Engineer: The target is a PIN domain nuclease from Pseudomonadota, possibly just one domain of the protein. Its sequence is: MDMRYVPDTNALIYLLDNRLAQPFPPGQYGYSVITEIELLSWPKMQPQTEGHCRDLLATMHRIELDAPIRETTITLRREHRLKLPDALIAACAIHFDAILLTNDQRLSNIPDLHCQPLELKSA

The starting binder is a nanobody, numbered sequentially along its chain: EVQLQASGGGFVQPGGSLRLSCAASGSSSIIFIVGWFRQAPGKEREFVSAINLAIAGDSYYADSVKGRFTISRDNSKNTVYLQMNSLRAEDTATYYCAPLKSMSNPGDVDYWGQGTQVTVSS

Modelled complex:
Amino acid sequence: MDMRYVPDTNALIYLLDNRLAQPFPPGQYGYSVITEIELLSWPKMQPQTEGHCRDLLATMHRIELDAPIRETTITLRREHRLKLPDALIAACAIHFDAILLTNDQRLSNIPDLHCQPLELKSA
Amino acid sequence: EVQLQASGGGFVQPGGSLRLSCAASGSSSIIFIVGWFRQAPGKEREFVSAINLAIAGDSYYADSVKGRFTISRDNSKNTVYLQMNSLRAEDTATYYCAPLKSMSNPGDVDYWGQGTQVTVSS
Repeated sequence: MDMRYVPDTNALIYLLDNRLAQPFPPGQYGYSVITEIELLSWPKMQPQTEGHCRDLLATMHRIELDAPIRETTITLRREHRLKLPDALIAACAIHFDAILLTNDQRLSNIPDLHCQPLELKSA
Repeated sequence: EVQLQASGGGFVQPGGSLRLSCAASGSSSIIFIVGWFRQAPGKEREFVSAINLAIAGDSYYADSVKGRFTISRDNSKNTVYLQMNSLRAEDTATYYCAPLKSMSNPGDVDYWGQGTQVTVSS
């Protein structure tokens, strides 16, 4: 599996809300099932945007919550006091040695987690 | 409902070039995939090219236009372009752009806007 990037939920919301200055970088993408749930339950999502979102996610690898990811999530919550969604998404990125696309600077102190910020449009 | 409008068509000689533009009309909705299609008189609408606006470097071409047409985007203007070079008589058609639901089913379009006429004739 050559997964390069895992976006967090906010990264996908910025994309859906046309707030990114640049598209996502080229490469293979994975997403956590928690990101899928959070994104598709977003109250501001329009029906046609939901369809495009599902089509976009279909081009990415859906990361399941298997035992290794769950154990890493537990460790991250204990050691870094992360909220559950943040810990799950970080664990997914760590598991695949992928870059987490996130603007959450609190995640920069986590060993083995490689973060890349997203440039937002002015305004 | 987001509607995409194609423009930039015209009359051109074989071997010539045109650049078509595709822009959103009166909407703030997000579009992740834009496709170009064309329809010649008496023929079915056919896929030409598509670009994924979510992920950089992700574009596709029908075999009949590979190497001659280039799809691109301008992030500052929210506009998609189709640069058509080395035009041939068989490229004569009405060209349409539309939001796509999937790269795997490019003909699955919910709504077609107005097209722009491209006529290639000596």

Where does it sit?

Analyst: Every structure and binding effect here is computed, not measured. The site includes the target's helical L15, L16, Q48, H52 and L56, a loop containing P23 and F24, and strand residue Y29. The binder's CDR1 lies mainly against the helices, while CDR2 reaches the loop and strand.

Engineer: Take A56I in CDR2. The binder's A56 makes a backbone hydrogen bond with target F24. Does the variant bind less well than the start?

Analyst: No, it is predicted to bind better and becomes the working design. I56 keeps that bond and nestles against target P23, F24 and P26. The larger side chain probably buries nonpolar surface that alanine leaves uncovered.

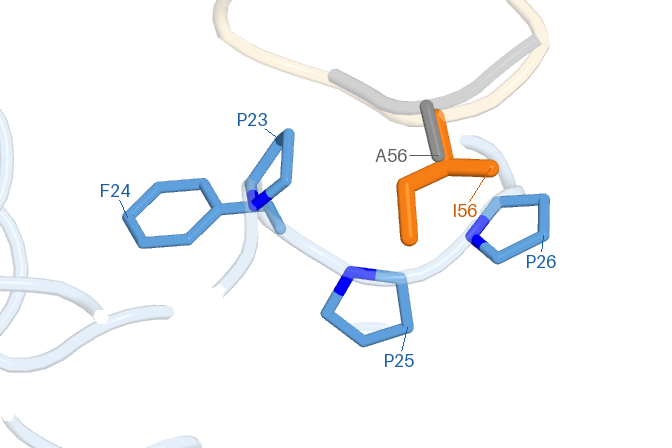
A56I beside target P23, F24, P25 and P26, with the old side chain gray, the new one orange and target residues blue. Here and below, any dashes link polar atoms that lie close in one sampled model; the text follows the consensus of the predictions, so the two can differ.

Engineer: S28Y changes a CDR1 serine with no stable target contact. Should I worry about binding?

Analyst: No, predicted binding is about the same. Tyrosine finds no lasting partner either, so serine stays.

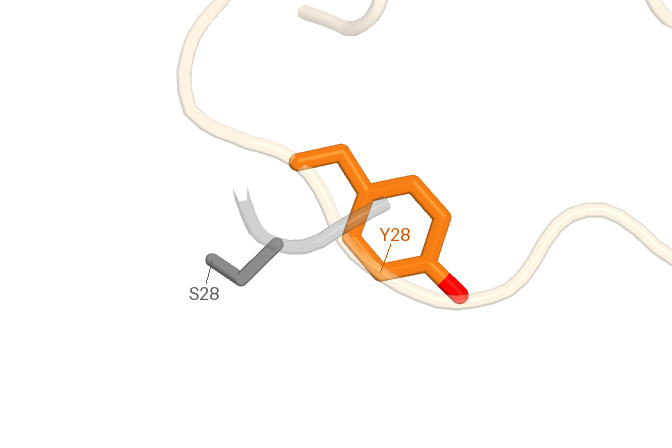
S28Y, with no target residue near enough to draw.

Engineer: The binder's I55, in CDR2, rests against target Y29. Is I55P better, worse or the same?

Analyst: Worse, by prediction, and the variant has no reliable placement on the target. Proline restricts the backbone and removes its NH, which may distort the stretch that pairs with target F24. I55 stays.

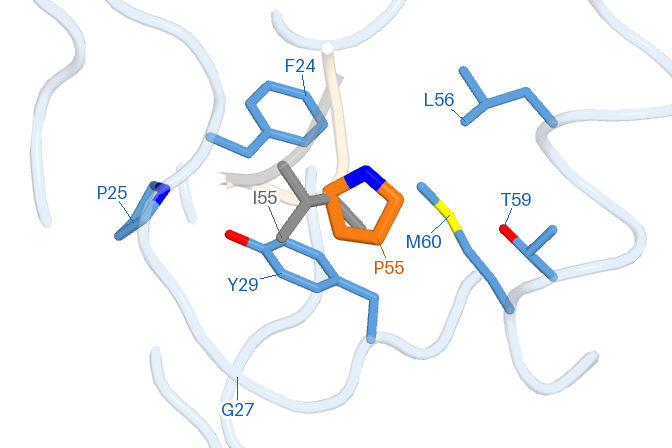
I55P laid onto the earlier pose, with target F24, Y29, L56 and neighbors.

Engineer: The binder's I33, in CDR1, only grazes target T59. Is I33Y predicted to be an improvement?

Analyst: No, it is roughly equal. Y33 lies against target D55 and hydrogen-bonds to the backbone of D55 and L56. Those bonds may merely replace bonds to water. Isoleucine stays.

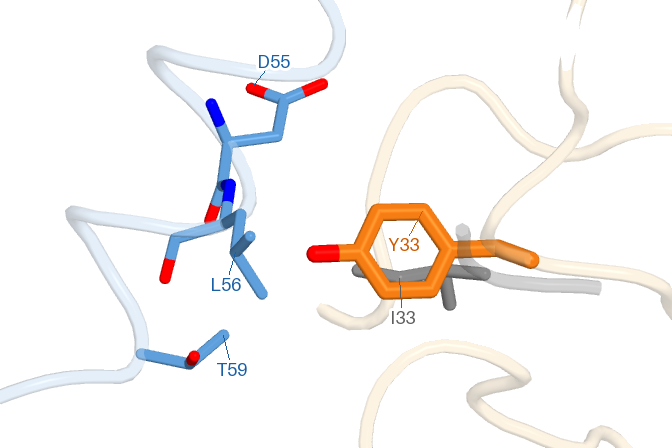
I33Y with target D55, L56 and T59.

Engineer: In CDR2, A54 touches target L15 and L56 and forms a backbone hydrogen bond with F24. Does A54Q bind less well than the working design?

Analyst: Yes, less well in the prediction, with no dependable pose. Glutamine is probably too large for the space beside those leucines, and its polar amide suits them poorly. The swap is dropped.

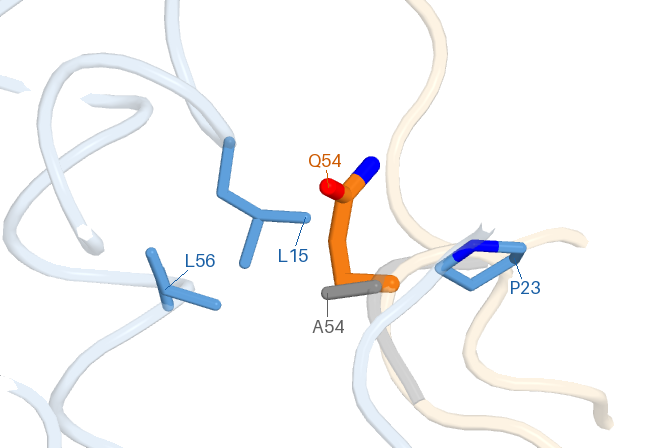
A54Q with target L15, P23 and L56.

Engineer: A54V replaces that same alanine beside the leucines. Is there cause for concern?

Analyst: Yes, binding is predicted to worsen greatly, again without a trustworthy pose. Valine is nonpolar, so the two swaps together suggest a size limit where the backbones meet. A54 stays.

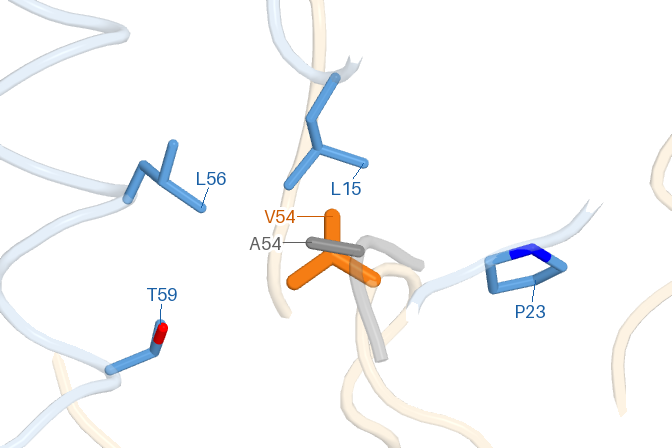
A54V with target L15, P23, L56 and T59.

Engineer: The binder's I30, in CDR1, contacts target L16 and D17. Does I30S come out better, worse or the same?

Analyst: About the same in predicted binding. S30 touches target H52 instead. The binder's I33 gains contact with T59, while its A54 loses L15 and L56. These changes may offset each other, and I30 is retained.

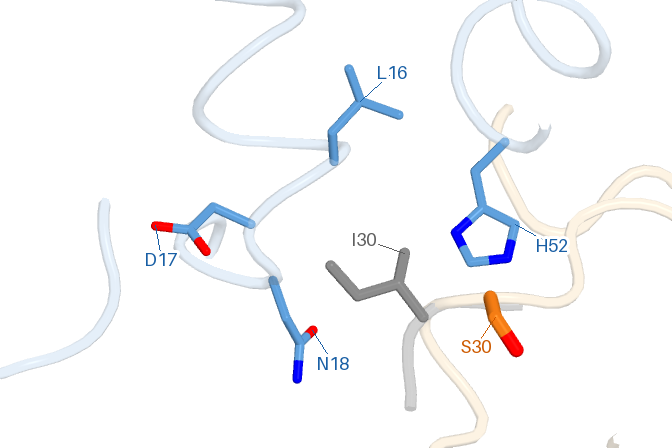
I30S with target L16, D17, N18 and H52.

Engineer: L53V changes a CDR2 leucine that just brushes target P23. Would you expect an improvement?

Analyst: Yes, it is a predicted improvement and joins the working design. V53 also just brushes P23, so the contacts don't explain the gain. An effect on CDR2's shape is one possibility.

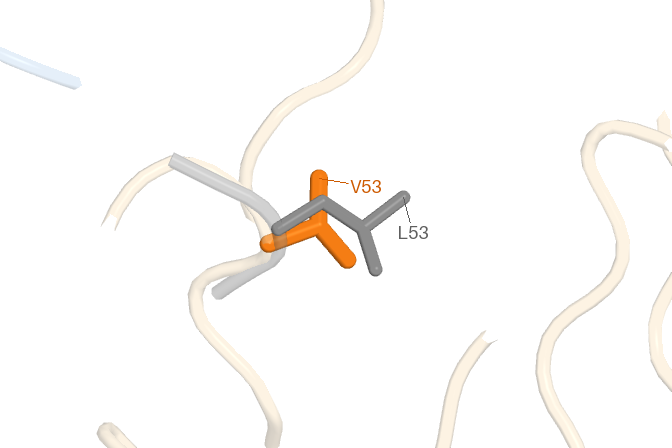
L53V, with no target residue close enough to show.

Engineer: With V53 in place, the binder's S28 still lacks a regular partner. Does S28Y bind less well now?

Analyst: No, about as well by prediction. Y28 again makes no persistent contact and is not adopted.

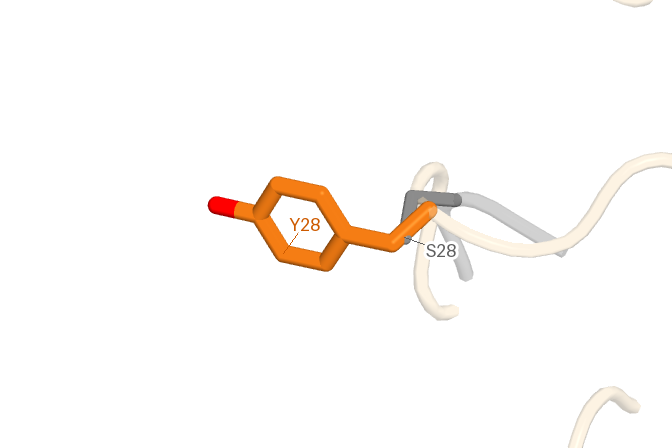
S28Y, with no target residue within drawing range.

Engineer: Pair S28Y with I30F. In the binder, S28 is unengaged and I30 leans on target L16. Should I fear for binding?

Analyst: Yes, it is predicted to worsen. Y28 stays unengaged, F30 meets target T49 and H52 instead of L16, and the binder's A54 loses target L56. Since S28Y alone is neutral, the cost likely comes from I30F or the combination. Neither is kept.

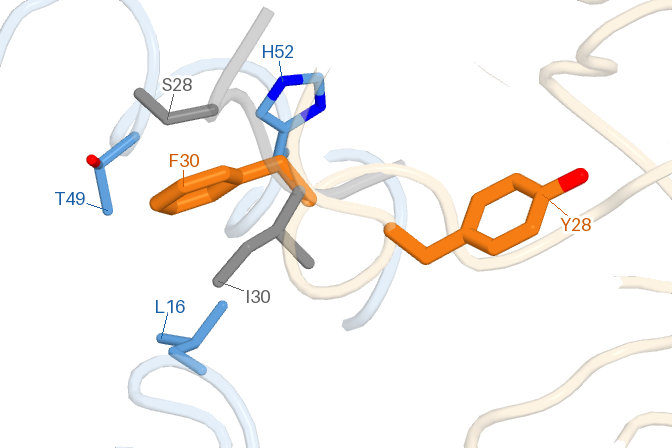
I30F and S28Y with target L16, T49 and H52.

Engineer: Consider I56M with D58E, both in CDR2. I56 covers target P23, F24 and P26 and bonds to the F24 backbone, while D58 has no consistent contact. Better, worse or the same?

Analyst: Far worse in the prediction, with no credible pose. Flexible methionine may support the loop contact less firmly, but the two swaps' effects can't be separated. Both are dropped.

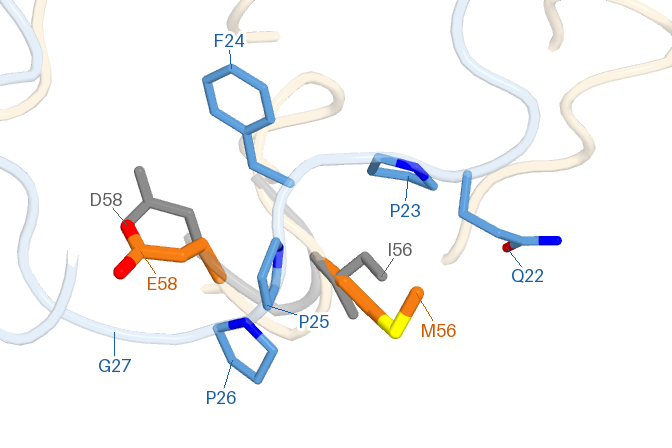
I56M and D58E with the target loop from Q22 to G27.

Engineer: In the current working design, the binder's I33 sits against target D55 and T59. Is I33V a predicted improvement?

Analyst: No, a large step backward. V33 only skims T59 and loses D55. With tyrosine tolerated earlier, this position seems to need enough length to reach the helix. I33 stays.

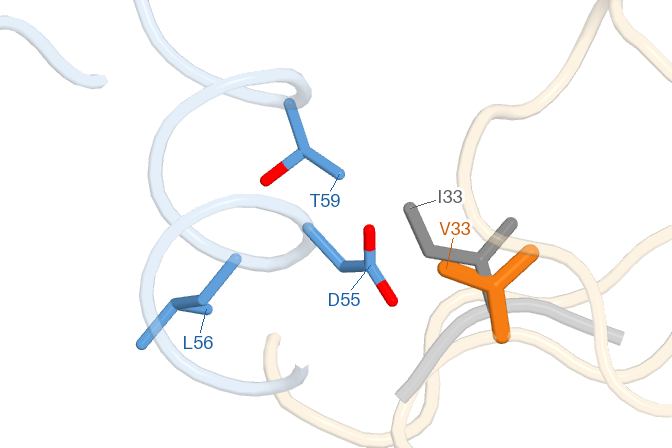
I33V with target D55, L56 and T59.

Engineer: K101H changes a CDR3 lysine that hardly reaches target D55. Does that variant bind less well?

Analyst: No, it is predicted to bind better and is carried forward. H101 rests against D55 and hydrogen-bonds to it. The compact ring probably holds a donor in place better than lysine's flexible chain, despite lysine's complementary charge.

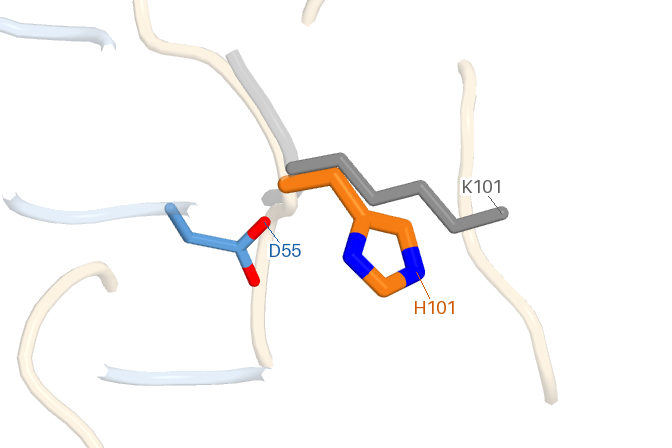
K101H with target D55.

Engineer: The binder's N52, in CDR2, hydrogen-bonds to target T59. Should N52G worry me?

Analyst: Yes, predicted binding is much worse, and the placement becomes uncertain. Glycine removes the bonding side chain and may also loosen CDR2. N52 stays.

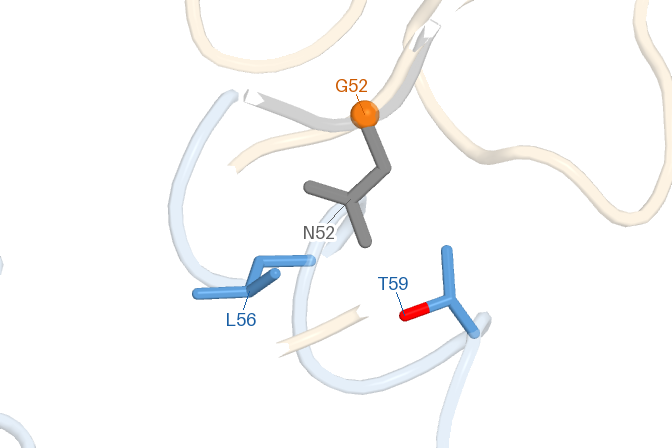
N52G laid onto the earlier pose, with target L56 and T59.

Engineer: Combine I30F and I56M. The binder's I30 touches target L16, and its I56 meets P23, F24 and P26. Is that better, worse or the same?

Analyst: The same, roughly, as computed. F30 contacts target Q48, T49 and H52. M56 keeps P23, P26 and the backbone bond, but no longer lies snugly against F24. The binder's S29 gains target N18, its F32 loses H52, and its N52 loses the T59 bond. Gains may balance losses, so neither swap is always harmful, but neither is adopted.

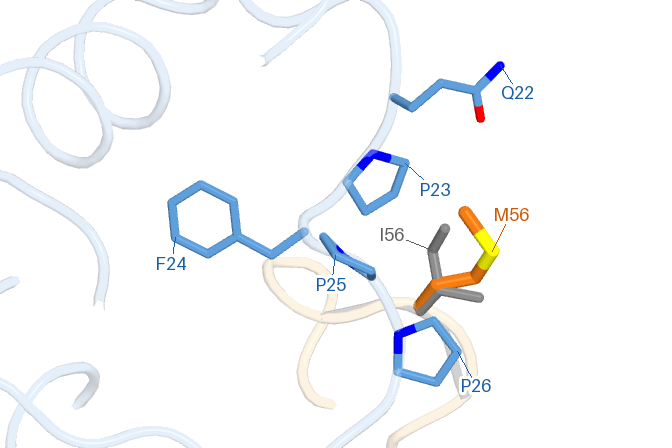
I56M with target Q22, P23, F24, P25 and P26.

Engineer: What about S28Y with I56M? The binder's S28 now grazes target T49, and I56 has its usual loop contacts. Is an improvement predicted?

Analyst: No, a major step backward, and the binder shifts position. M56 leaves the loop for target Q48, losing the F24 bond, while Y28 faintly touches target G27, Q28, Y29, T59 and M60. Losing the loop anchor plausibly matters, though neither swap can be blamed alone. The working design stands.

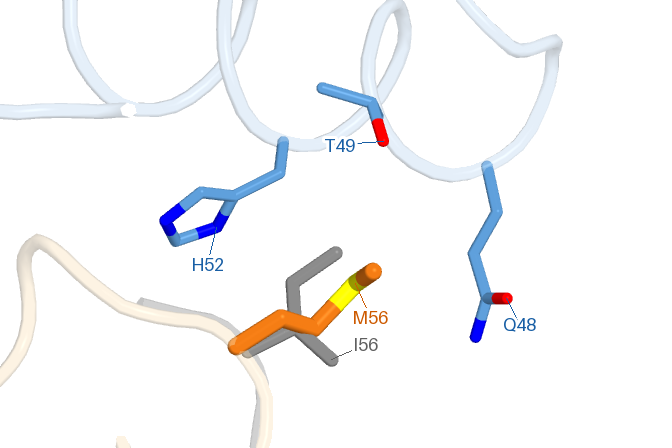
I56M with target Q48, T49 and H52, the old binder laid onto the new pose.

Engineer: Take S28R with F32P in CDR1. S28 grazes target T49, and F32 contacts L15, L16, H52 and L56. Does the variant bind less well?

Analyst: No, better according to the prediction, and both swaps are kept. R28 only brushes target D17, Q46 and Q48, while P32 retains H52 and L56. The binder's I30 gains target L15 and a backbone hydrogen bond with L16, and its framework V2 reaches Q48. Its I33 loses D55, and its A54 loses L56. Proline may reshape CDR1 to let I30 settle closer, but arginine's contribution can't be separated out.

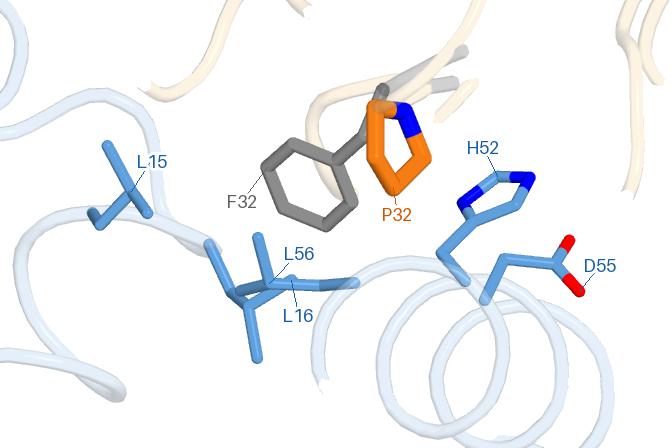
F32P with target L15, L16, H52, D55 and L56.

Engineer: I56L replaces the binder isoleucine that covers target P23, F24 and P26 and bonds to F24. Should I be uneasy?

Analyst: Yes, binding is predicted to deteriorate sharply, with no convincing pose. Leucine is the same size, so shape likely matters. Isoleucine branches next to the backbone, which may favor the extended conformation that pairs with F24. I56 stays.

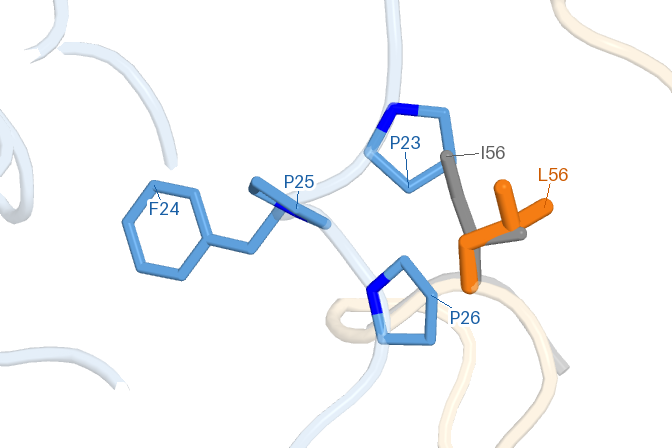
I56L with target P23, F24, P25 and P26.

Engineer: Which design is best overall?

Analyst: The one carrying S28R, F32P, L53V, A56I and K101H. It is predicted to bind far better than the start, with a confidently modelled interface: EVQLQASGGGFVQPGGSLRLSCAASGSRSIIPIVGWFRQAPGKEREFVSAINVAIIGDSYYADSVKGRFTISRDNSKNTVYLQMNSLRAEDTATYYCAPLHSMSNPGDVDYWGQGTQVTVSS

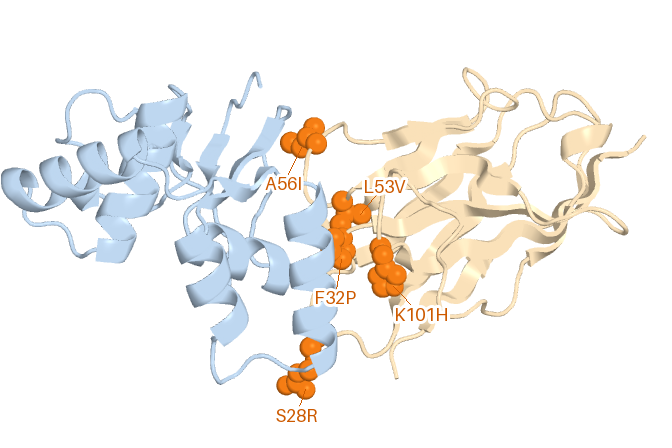
The final complex, with the target pale blue, the binder pale orange and side chains that differ from the start as orange spheres.

Engineer: What does this target want from a binder?

Analyst: The predictions favor a CDR2 whose backbone pairs with target F24 through positions 54 and 56. They favor a small alanine at 54 beside target L15, isoleucine at 55 against Y29, and isoleucine at 56 over P23, F24 and P26. Valine is preferred to leucine at 53, for unclear reasons.

Along the target's helices, they favor hydrogen-bonding side chains, with binder N52 meeting T59 and H101 meeting D55, plus enough length at binder position 33 to reach T59. CDR1 does best with R28 and P32 together, where P32 meets target H52 and L56, and I30 lies against L15 and L16.

They disfavor added bulk at binder position 54, proline at 55, glycine at 52, valine at 33 and leucine at 56. Methionine at 56 and phenylalanine at 30, seen only in paired swaps, at best break even, and tyrosine alone at 28 or 33 brings no predicted gain.